Interviewer: The target is a bacterial N-formylglutamate amidohydrolase: MSARWVITCEHGGNDIPGAFAPMFYDAEAQRALDSHRGWDPGALELYHLLAPMADFSHAATVSRLLVELNRSLHHPELFSKFTGGLSDKEKALVLEKYYTPYRKKVESAIKQFIEEGHKVYHLSIHSFTPVLAGKVRNADIGLLYDPARQLEKDLCNYWKSIFQKLIPEVRLRFNYPYKGTDDGFTTYLRTQFTVHYAGIEFELNQEWANDQQANDIIYRSVKELKQLNI

The starting binder is a nanobody: EVQLVESGGGLVQAGGSLRLSCAASGFTFIIDLATWYRQAPGKEREWVAAIRYRGSIYYADSVKGRFTISRDNSKNTVYLQMNSLKPEDTAVYYCNVEVIPGNTDPEEYWGQGTQVTVSS

Folding the sequences together gives this model.
Amino acid sequence: MSARWVITCEHGGNDIPGAFAPMFYDAEAQRALDSHRGWDPGALELYHLLAPMADFSHAATVSRLLVELNRSLHHPELFSKFTGGLSDKEKALVLEKYYTPYRKKVESAIKQFIEEGHKVYHLSIHSFTPVLAGKVRNADIGLLYDPARQLEKDLCNYWKSIFQKLIPEVRLRFNYPYKGTDDGFTTYLRTQFTVHYAGIEFELNQEWANDQQANDIIYRSVKELKQLNI
Amino acid sequence: EVQLVESGGGLVQAGGSLRLSCAASGFTFIIDLATWYRQAPGKEREWVAAIRYRGSIYYADSVKGRFTISRDNSKNTVYLQMNSLKPEDTAVYYCNVEVIPGNTDPEEYWGQGTQVTVSS
């Protein structure tokens, strides 16, 4: 069973479409958009470096403050406080234009690969702020996966071994700063593809955002991971 | 057995300075993260300053510009230089360290704390 690689980036930018820009005009909203609350600094740049190695790739640049692509439809934080003034009709439009097309495009690509007889390795590219709520997050890299999924566990163990070879001082942690089983896009996709799908959320510490040497090491790690033909 | 011993606390007048030390013993790993916390009477423990293995340093807004965290890996010791002290800095200060042996599960250790009292 040959592998297909899917690379995505849910928080690649902080864009607000013009129709919704008035919700974000004030200073508090602008500060939020320009911070880690608005997008994942460095993630889009890393995504673009990795995407040529994928069989399918897709990224979003609409801010998570408009709608959170990495949350389920029932999640209380699907919309941010800045979109609290939107009507139900306007929220439905946001979902129709930005949420559903993104998630369905990725899901359809994965479904097609599995139906063609492939297993799918999905790398979801994210970054995390080094300090949140008065806590320093002590890792350089997080690999977020479901430990009950053997394909994901094996992939993460191989990937960790490759990183240890390439940069022995790296502080790589499993399911940190978040758990791979938390609500999110990979968790949703696991419910749709019970076999032959492995979804890993890759979390880069924003200390390394746009660091060319870090990006080159990560690129090499994915290349070597693919070369294992697992 | 791993031990953390804080020292350097005491009574000081507002505007003065103190230097806290946190000496770690009983392990062979480099400290991956060292954090100073403080807790005033009747308040929740709050984060003050942190330093990572590779030298990244973070401060709480309330102490930025007045406090300096540093480390001496040869002595397994972490320092907090506290300048321009204010009465609101009065608290028990705790050292917390994390080590990540074999790049796996973190091990976390706490000191017993040292009292800092700033008189007006």
């Amino acid at each position: 069973m040959s592998a297909r690689w899917v690379i995505t980036c849910e928080h690649g930018g902080n864009d607000i479409p013009g129709a919704f820009a008035p919700m974000f005009y004030d200073a508090e909203a602008q500060r939020a958009l320009d911070s880690h609350r608005g997008w994942d600094p460095g993630a889009l740049e890393l995504y673009h470096l990795l995407a040529p190695m994928a069989d399918f790739s897709h990224a979003a640049t609409v801010s998570r403050l408009l709608v959170e692509l990495n949350r389920s439809l029932h999640h209380p934080e699907l919309f941010s406080k800045f979109t609290g003034g939107l009507s139900d009709k306007e929220k439905a439009l946001v979902l129709e234009k930005y949420y559903t097309p993104y998630r369905k495009k990725v899901e359809s690509a994965i479904k097609q690969f599995i139906e063609e007889g492939h297993k799918v390795y999905h790398l979801s590219i994210h970054s995390f702020t080094p300090v949140l709520a008065g806590k320093v997050r002590n890792a350089d890299i997080g690999l977020l996966y479901d430990p009950a999924r053997q394909l994901e566990k094996d992939l993460c163990n191989y990937w960790k071994s490759i990183f240890q070879k390439l940069i022995p001082e790296v502080r790589l942690r499993f399911n940190y700063p978040y758990k791979g089983t938390d609500d999110g896009f990979t968790t949703y996709l696991r419910t749709q593809f019970t076999v032959h799908y492995a979804g890993i959320e890759f979390e880069l510490n924003q200390e390394w955002a746009n660091d060319q040497q870090a990006n080159d090491i990560i690129y090499r790690s994915v290349k070597e991971l693919k070369q294992l033909n697992i | 057995e791993v031990q953390l011993v804080e020292s350097g606390g005491g009574l000081v007048q507002a505007g003065g300075s103190l230097r806290l030390s946190c000496a770690a013993s009983g392990f062979t790993f480099i400290i991956d993260l060292a954090t100073w916390y403080r807790q005033a009477p009747g308040k929740e423990r709050e984060w003050v300053a942190a330093i990572r293995y590779r030298g990244s340093i973070y401060y709480a807004d309330s102490v930025k510009g007045r406090f300096t965290i540093s480390r001496d890996n040869s002595k397994n010791t972490v320092y907090l230089q506290m300048n321009s002290l204010k009465p609101e800095d009065t608290a028990v200060y705790y050292c917390n360290v994390e080590v990540i042996p074999g790049n796996t599960d973190p091990e976390e250790y706490w000191g017993q704390g040292t009292q800092v009292t700033v008189s007006s």

Where do they meet?

Designer: The nanobody's CDR2 loop faces the target's Pro130 to Asp140 loop and Glu207, while CDR1 and CDR3 reach the strand around Arg171. Numbering is sequential along each chain, so residues up to 120 here are the binder's and higher ones the target's. All structures and binding effects are computed, not measured.

Interviewer: What about histidine in place of Tyr53 and phenylalanine in place of Pro106?

Designer: Tyr53 rests against Arg171, and Pro106 against Arg173. Predicted affinity increases, making this the best design so far. Both partners stay the same, and the binder's Asp32 gains a hydrogen bond to Asn138. Phenylalanine may suit arginine's flat charged group, but neither swap is tested alone.

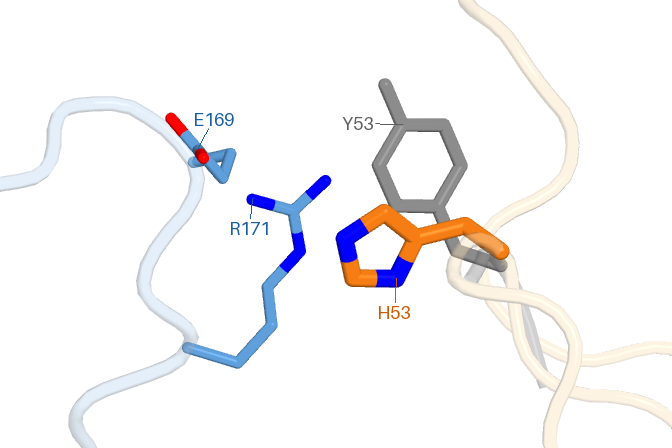
Histidine in place of Tyr53 near Glu169 and Arg171, with the old side chain gray, the new orange and target residues blue. Only one of the repeated predictions is pictured each time, with dashes for its possible hydrogen bonds; only those that persist from model to model count as bonds in the text.

Interviewer: And tyrosine in place of both Asp32 and Arg52, valine in place of Leu33 and lysine in place of Ser56?

Designer: Asp32 forms a salt bridge with Arg171, and Arg52 with Asp140 and Glu207. Leu33 touches Val136 and Asn138; Ser56 hydrogen-bonds to Glu207. The variant ranks far lower, with no reliable binding pose. Removing both charged partners is a plausible cause.

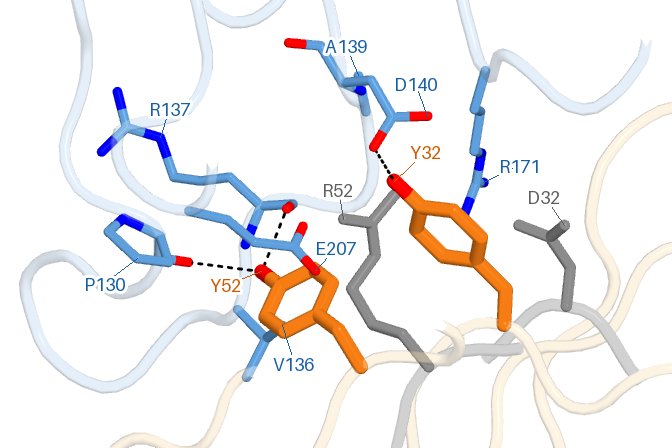
Tyrosines in place of Arg52 and Asp32, with Asp140, Arg171 and Glu207.

Interviewer: Glycine in place of Leu33, lysine in place of Arg52, leucine in place of Ser56 and valine in place of Ile100?

Designer: The first three meet the loop and Glu207; Ile100 touches Arg171. This is predicted to weaken binding greatly, and the pose is uncertain. Lysine keeps the charge but may not reproduce arginine's spread of hydrogen bonds.

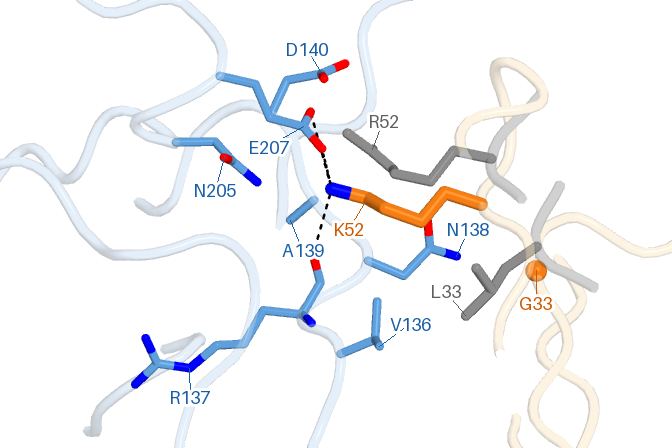
Lysine in place of Arg52 and glycine in place of Leu33, near Val136, Asp140 and Glu207.

Interviewer: Tyrosine in place of Ser56, alanine in place of Asn103, aspartate in place of Thr104 and valine in place of Phe106?

Designer: Ser56 bonds to Glu207, Asn103 grazes Gln164, Thr104 has no stable partner, and Phe106 touches Arg173. The variant is expected to be a stronger binder, and all four swaps carry forward. Ala103 lies along Leu172, Arg173 and Phe174, forming a backbone hydrogen bond with Phe174. Asp104 also meets Phe174, Tyr56 leans on Glu207, and Val106 retains Arg173. A small side chain may let CDR3 approach the strand, though the credit is shared.

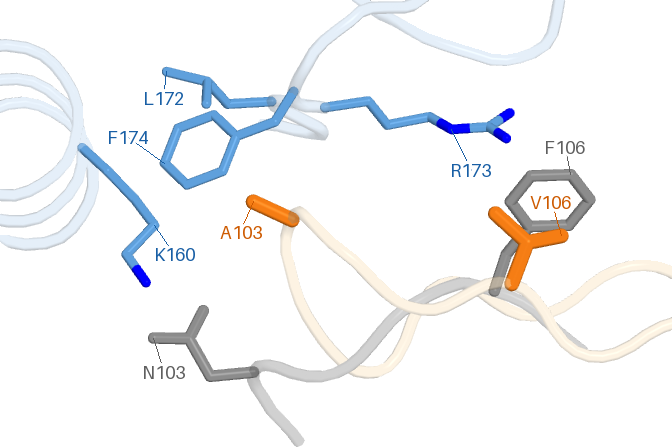
Alanine in place of Asn103 and valine in place of Phe106 near Leu172, Arg173 and Phe174, with the old binder overlaid on the new pose.

Interviewer: What of asparagine in place of Ala50, serine in place of Tyr56, tryptophan in place of Tyr58 and isoleucine in place of Val106?

Designer: Ala50 touches Val136, Tyr56 Glu207, and Val106 Arg173. Tyr58 covers Pro130, Val131 and Val136 and hydrogen-bonds to Glu207. The combination is computed to be highly unfavorable, without a dependable pose. Larger residues at 50 and 58 may crowd the loop.

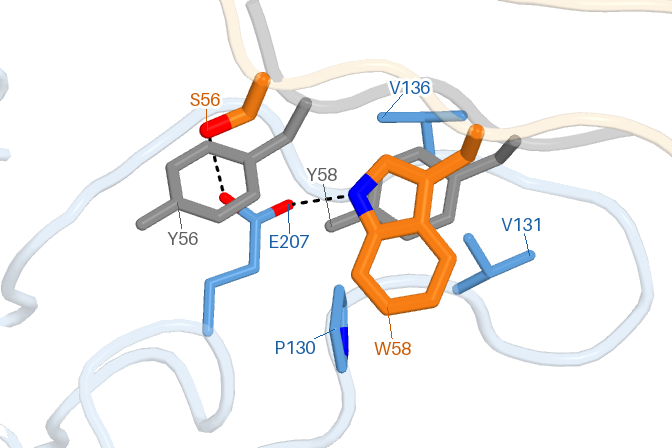
Tryptophan in place of Tyr58 and serine in place of Tyr56, near Pro130, Val131, Val136 and Glu207.

Interviewer: Alanine in place of Asp32, tyrosine in place of Leu33, serine in place of His53 and leucine in place of Tyr56?

Designer: Asp32 and His53 flank Arg171, with His53 also bonding to Glu169's backbone. Leu33 meets the loop, and Tyr56 Glu207. Predicted affinity decreases sharply. No convincing pose emerges, perhaps because Arg171 loses its charge partner and a neighboring ring.

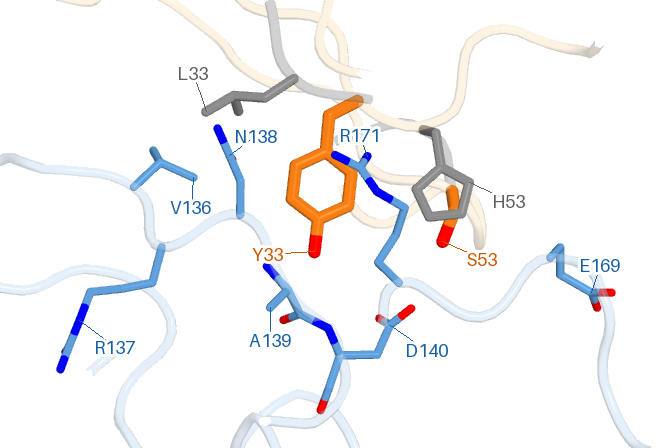
Tyrosine in place of Leu33 and serine in place of His53, near Val136, Asn138 and Arg171.

Interviewer: Tyrosine in place of Arg54 and leucine in place of Tyr58?

Designer: Arg54 pairs with Glu169, while Tyr58 spans the loop and Glu207. This ranks much lower. Tyr54 finds Asp140, Trp208 and the backbone of Glu169 and Val170, but Leu58 loses Pro130 and Glu207. The new contacts apparently cannot repay the lost salt bridge and tyrosine ring.

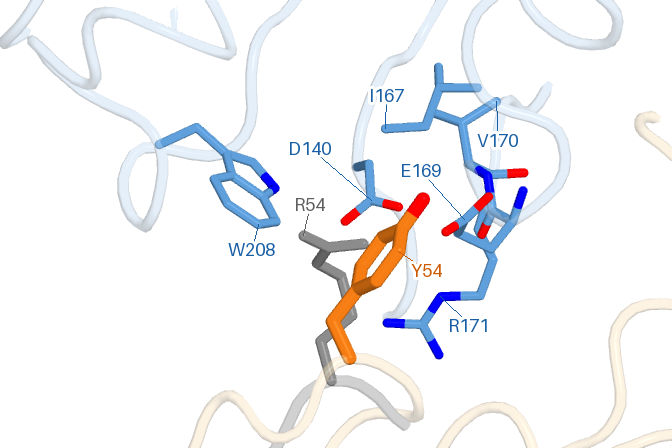
Tyrosine in place of Arg54, with Asp140, Glu169, Val170 and Trp208.

Interviewer: Glycine in place of Ile31 and arginine in place of Pro101?

Designer: Neither original residue consistently touches the target. The pair is predicted to strengthen binding and joins the best design so far. Neither replacement makes lasting contact, and His53 loses its bond to Glu169, so the contacts don't explain the gain.

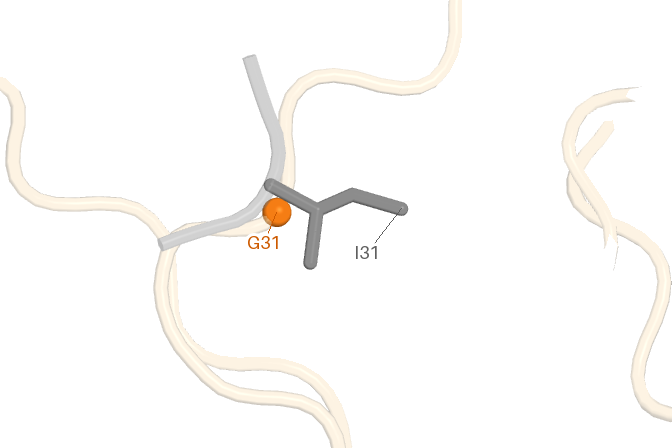
Glycine in place of Ile31, with no target residue close enough to draw.

Interviewer: Arginine in place of Glu98 and proline in place of Val106?

Designer: Glu98 hydrogen-bonds to Asn138, and Val106 touches Arg173. A much weaker binder is expected. Pro106 keeps its partner, but Arg98 only brushes Asn138. Losing that bond and adding positive charge near the target's arginines may both hurt.

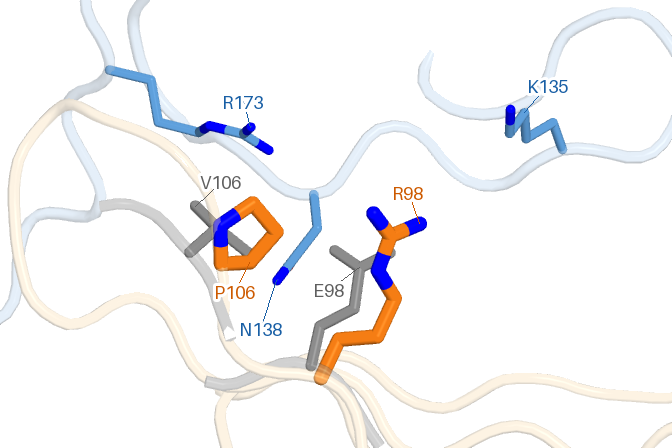
Arginine in place of Glu98 and proline in place of Val106, with Lys135, Asn138 and Arg173.

Interviewer: Tryptophan in place of Ile100 and tyrosine in place of Ala103?

Designer: Ile100 sits against Asn138, Arg171 and Arg173, while Ala103 bonds to Phe174's backbone. Predicted affinity decreases. Trp100 trades Asn138 for Leu172, and Tyr103 shifts toward Lys160 and Gln164, losing the backbone bond. The added bulk probably displaces CDR3.

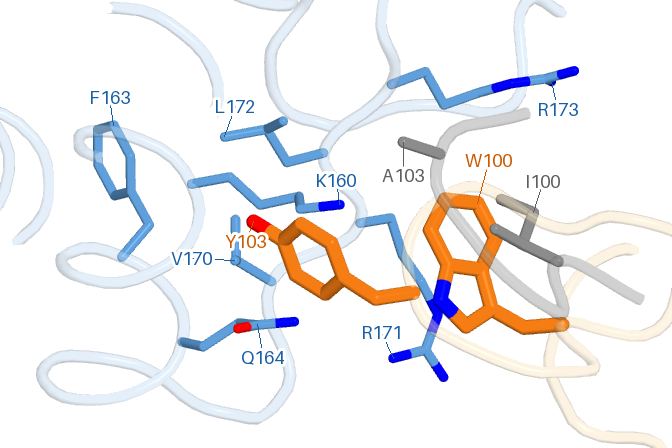
Tyrosine in place of Ala103 and tryptophan in place of Ile100 near Lys160, Gln164 and Arg171, with the old binder overlaid on the new pose.

Interviewer: Serine in place of both Asp32 and Tyr56, arginine in place of His53 and asparagine in place of Ala103?

Designer: Asp32 and His53 engage Arg171, Tyr56 meets Glu207, and Ala103 lines the strand. The variant ranks far lower and has no trustworthy pose. Removing an acid and adding an arginine beside Arg171 could turn attraction into repulsion.

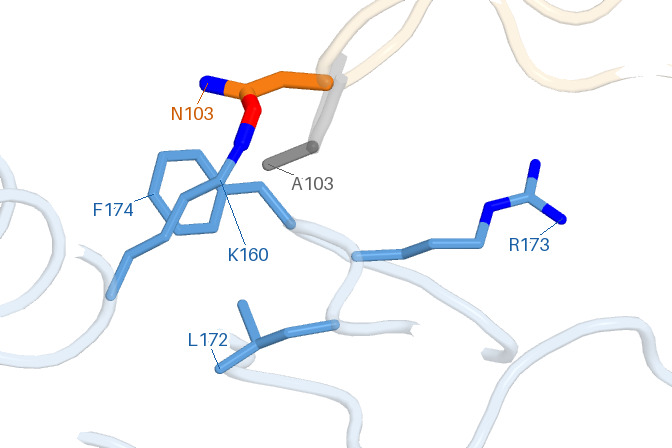
Asparagine in place of Ala103, with Lys160, Leu172, Arg173 and Phe174.

Interviewer: Tryptophan in place of Asp32 and leucine in place of Ala50?

Designer: Asp32 pairs with Arg171, and Ala50 touches Val136. These swaps are computed to be strongly unfavorable, leaving the pose unresolved. The missing charge or crowding at Val136 could be responsible.

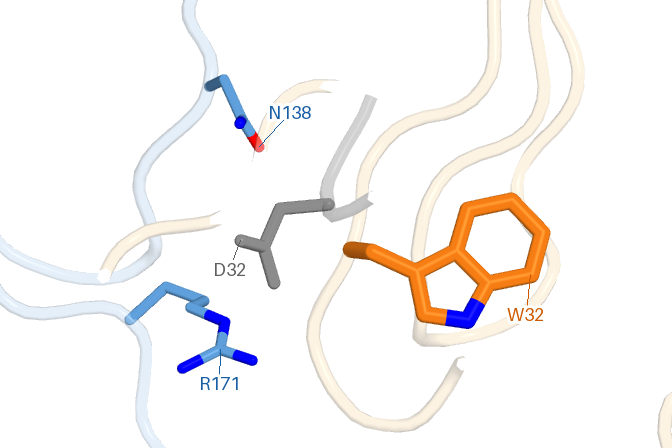
Tryptophan in place of Asp32, near Asn138 and Arg171.

Interviewer: Tyrosine in place of Arg52 and phenylalanine in place of Tyr58?

Designer: Arg52 links Asn138, Asp140 and Glu207; Tyr58 covers the loop and also bonds to Glu207. Predicted affinity decreases steeply. Tyr52 reaches Val136, Arg171 and Arg137's backbone but forms no salt bridges, and Phe58 retains only Pro130. Asp32 and His53 also lose Arg171, suggesting that these polar links position the wider interface.

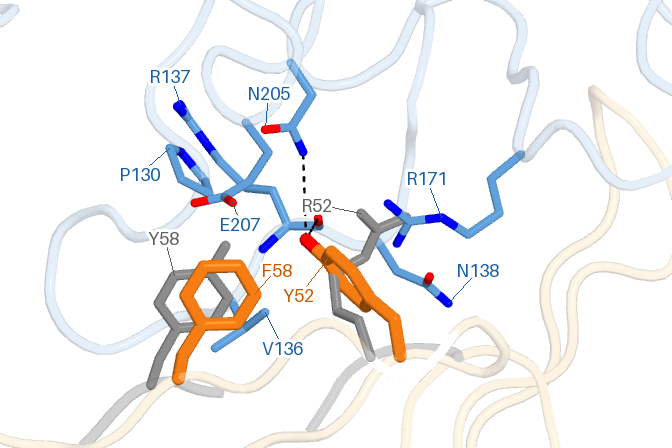
Tyrosine in place of Arg52 and phenylalanine in place of Tyr58, with Pro130, Val136, Arg137 and Glu207.

Interviewer: Leucine in place of Ile100 and phenylalanine in place of Asp104?

Designer: Ile100 touches Asn138, Arg171 and Arg173, and Asp104 meets Phe174. This is expected to be a weaker binder. Both replacements keep those partners, but Val106 loses Arg173. Aspartate's charge may suit this basic stretch better.

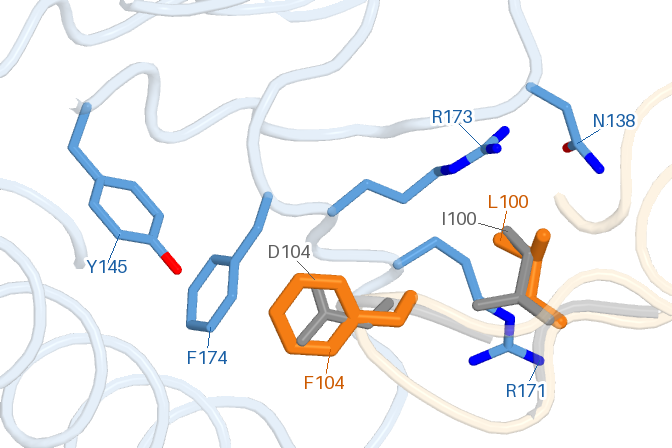
Leucine in place of Ile100 and phenylalanine in place of Asp104, near Arg171, Arg173 and Phe174.

Interviewer: Glutamate in place of Asp32, isoleucine in place of Leu33, tyrosine in place of Arg54 and tryptophan in place of Tyr58?

Designer: Asp32 pairs with Arg171, Leu33 meets the loop, Arg54 now just skims Asp140 and Glu169, and Tyr58 bonds to Glu207. The set is predicted to weaken binding substantially. Glu32 loses Arg171, Trp58 loses Pro130 and the Glu207 bond, and Arg52 loses its Asn138 bond, although Glu98 gains a salt bridge to Arg173. Similar chemistry seems insufficient without matching shape.

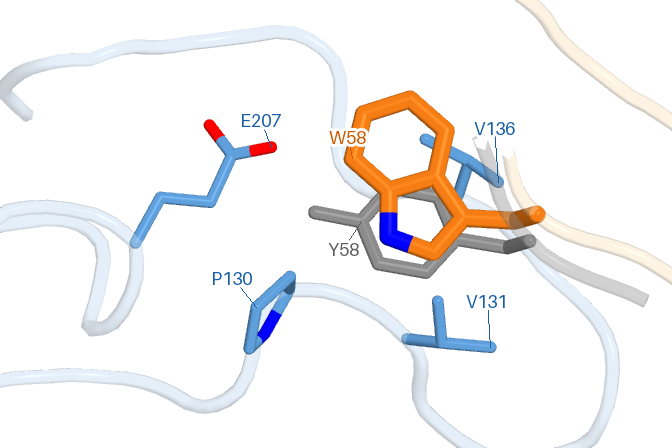
Tryptophan in place of Tyr58, with Pro130, Val131, Val136 and Glu207.

Interviewer: Isoleucine in place of Leu33 and glycine in place of Asp104?

Designer: Leu33 touches Val136 and Asn138, and Asp104 Phe174. The variant ranks far lower. Ile33 keeps both partners, but Gly104 loses contact, and Arg52 again loses its Asn138 bond. Isoleucine's branching may disturb Arg52, while glycine may loosen CDR3.

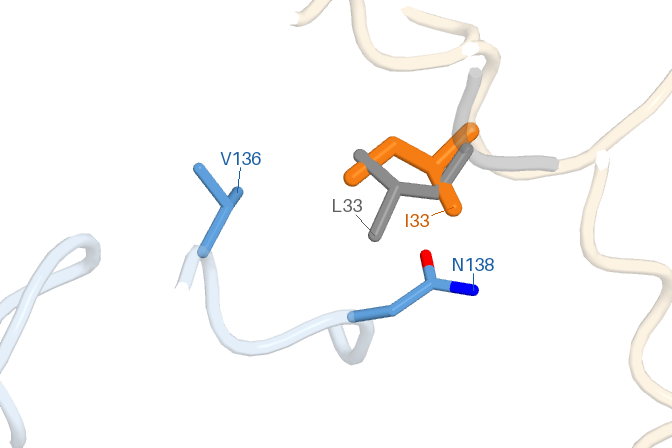
Isoleucine in place of Leu33, beside Val136 and Asn138.

Interviewer: Which design comes out best overall?

Designer: The one carrying Gly31, His53, Tyr56, Arg101, Ala103, Asp104 and Val106. It ranks far higher than the start, with a confidently predicted interface: EVQLVESGGGLVQAGGSLRLSCAASGFTFIGDLATWYRQAPGKEREWVAAIRHRGYIYYADSVKGRFTISRDNSKNTVYLQMNSLKPEDTAVYYCNVEVIRGADDVEEYWGQGTQVTVSS

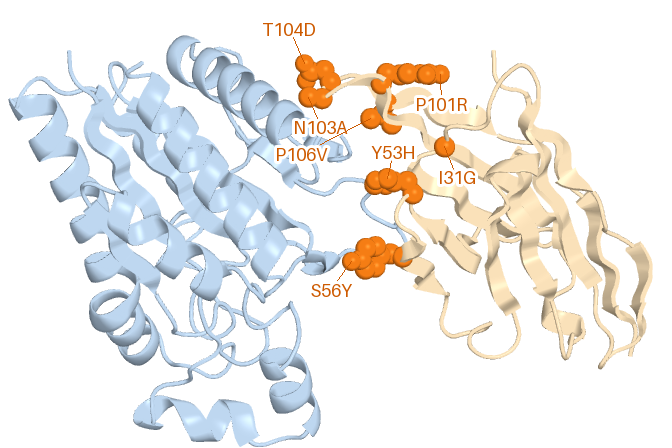
The final complex, with the target pale blue, the binder pale orange and changed side chains as orange spheres.

Interviewer: What does this target want from a binder?

Designer: The predictions favor aspartate at 32 for Arg171, arginine at 52 for Asp140 and Glu207, and tyrosine at 58 to cover the loop and bond to Glu207. Leu33, Trp47 and a small Ala50 surround Val136, Glu98 bonds to Asn138, and rings at 53 and 56 rest on Arg171 and Glu207. Along the strand, they favor Ile100, a small residue at 103 that permits backbone pairing, Asp104 and Val106.

They argue against removing the salt bridges, adding positive charge near the target's arginines, putting bulk at 50, 100 or 103, or assuming that similar side chains are interchangeable. Because every variant combines swaps, each preference remains an inference.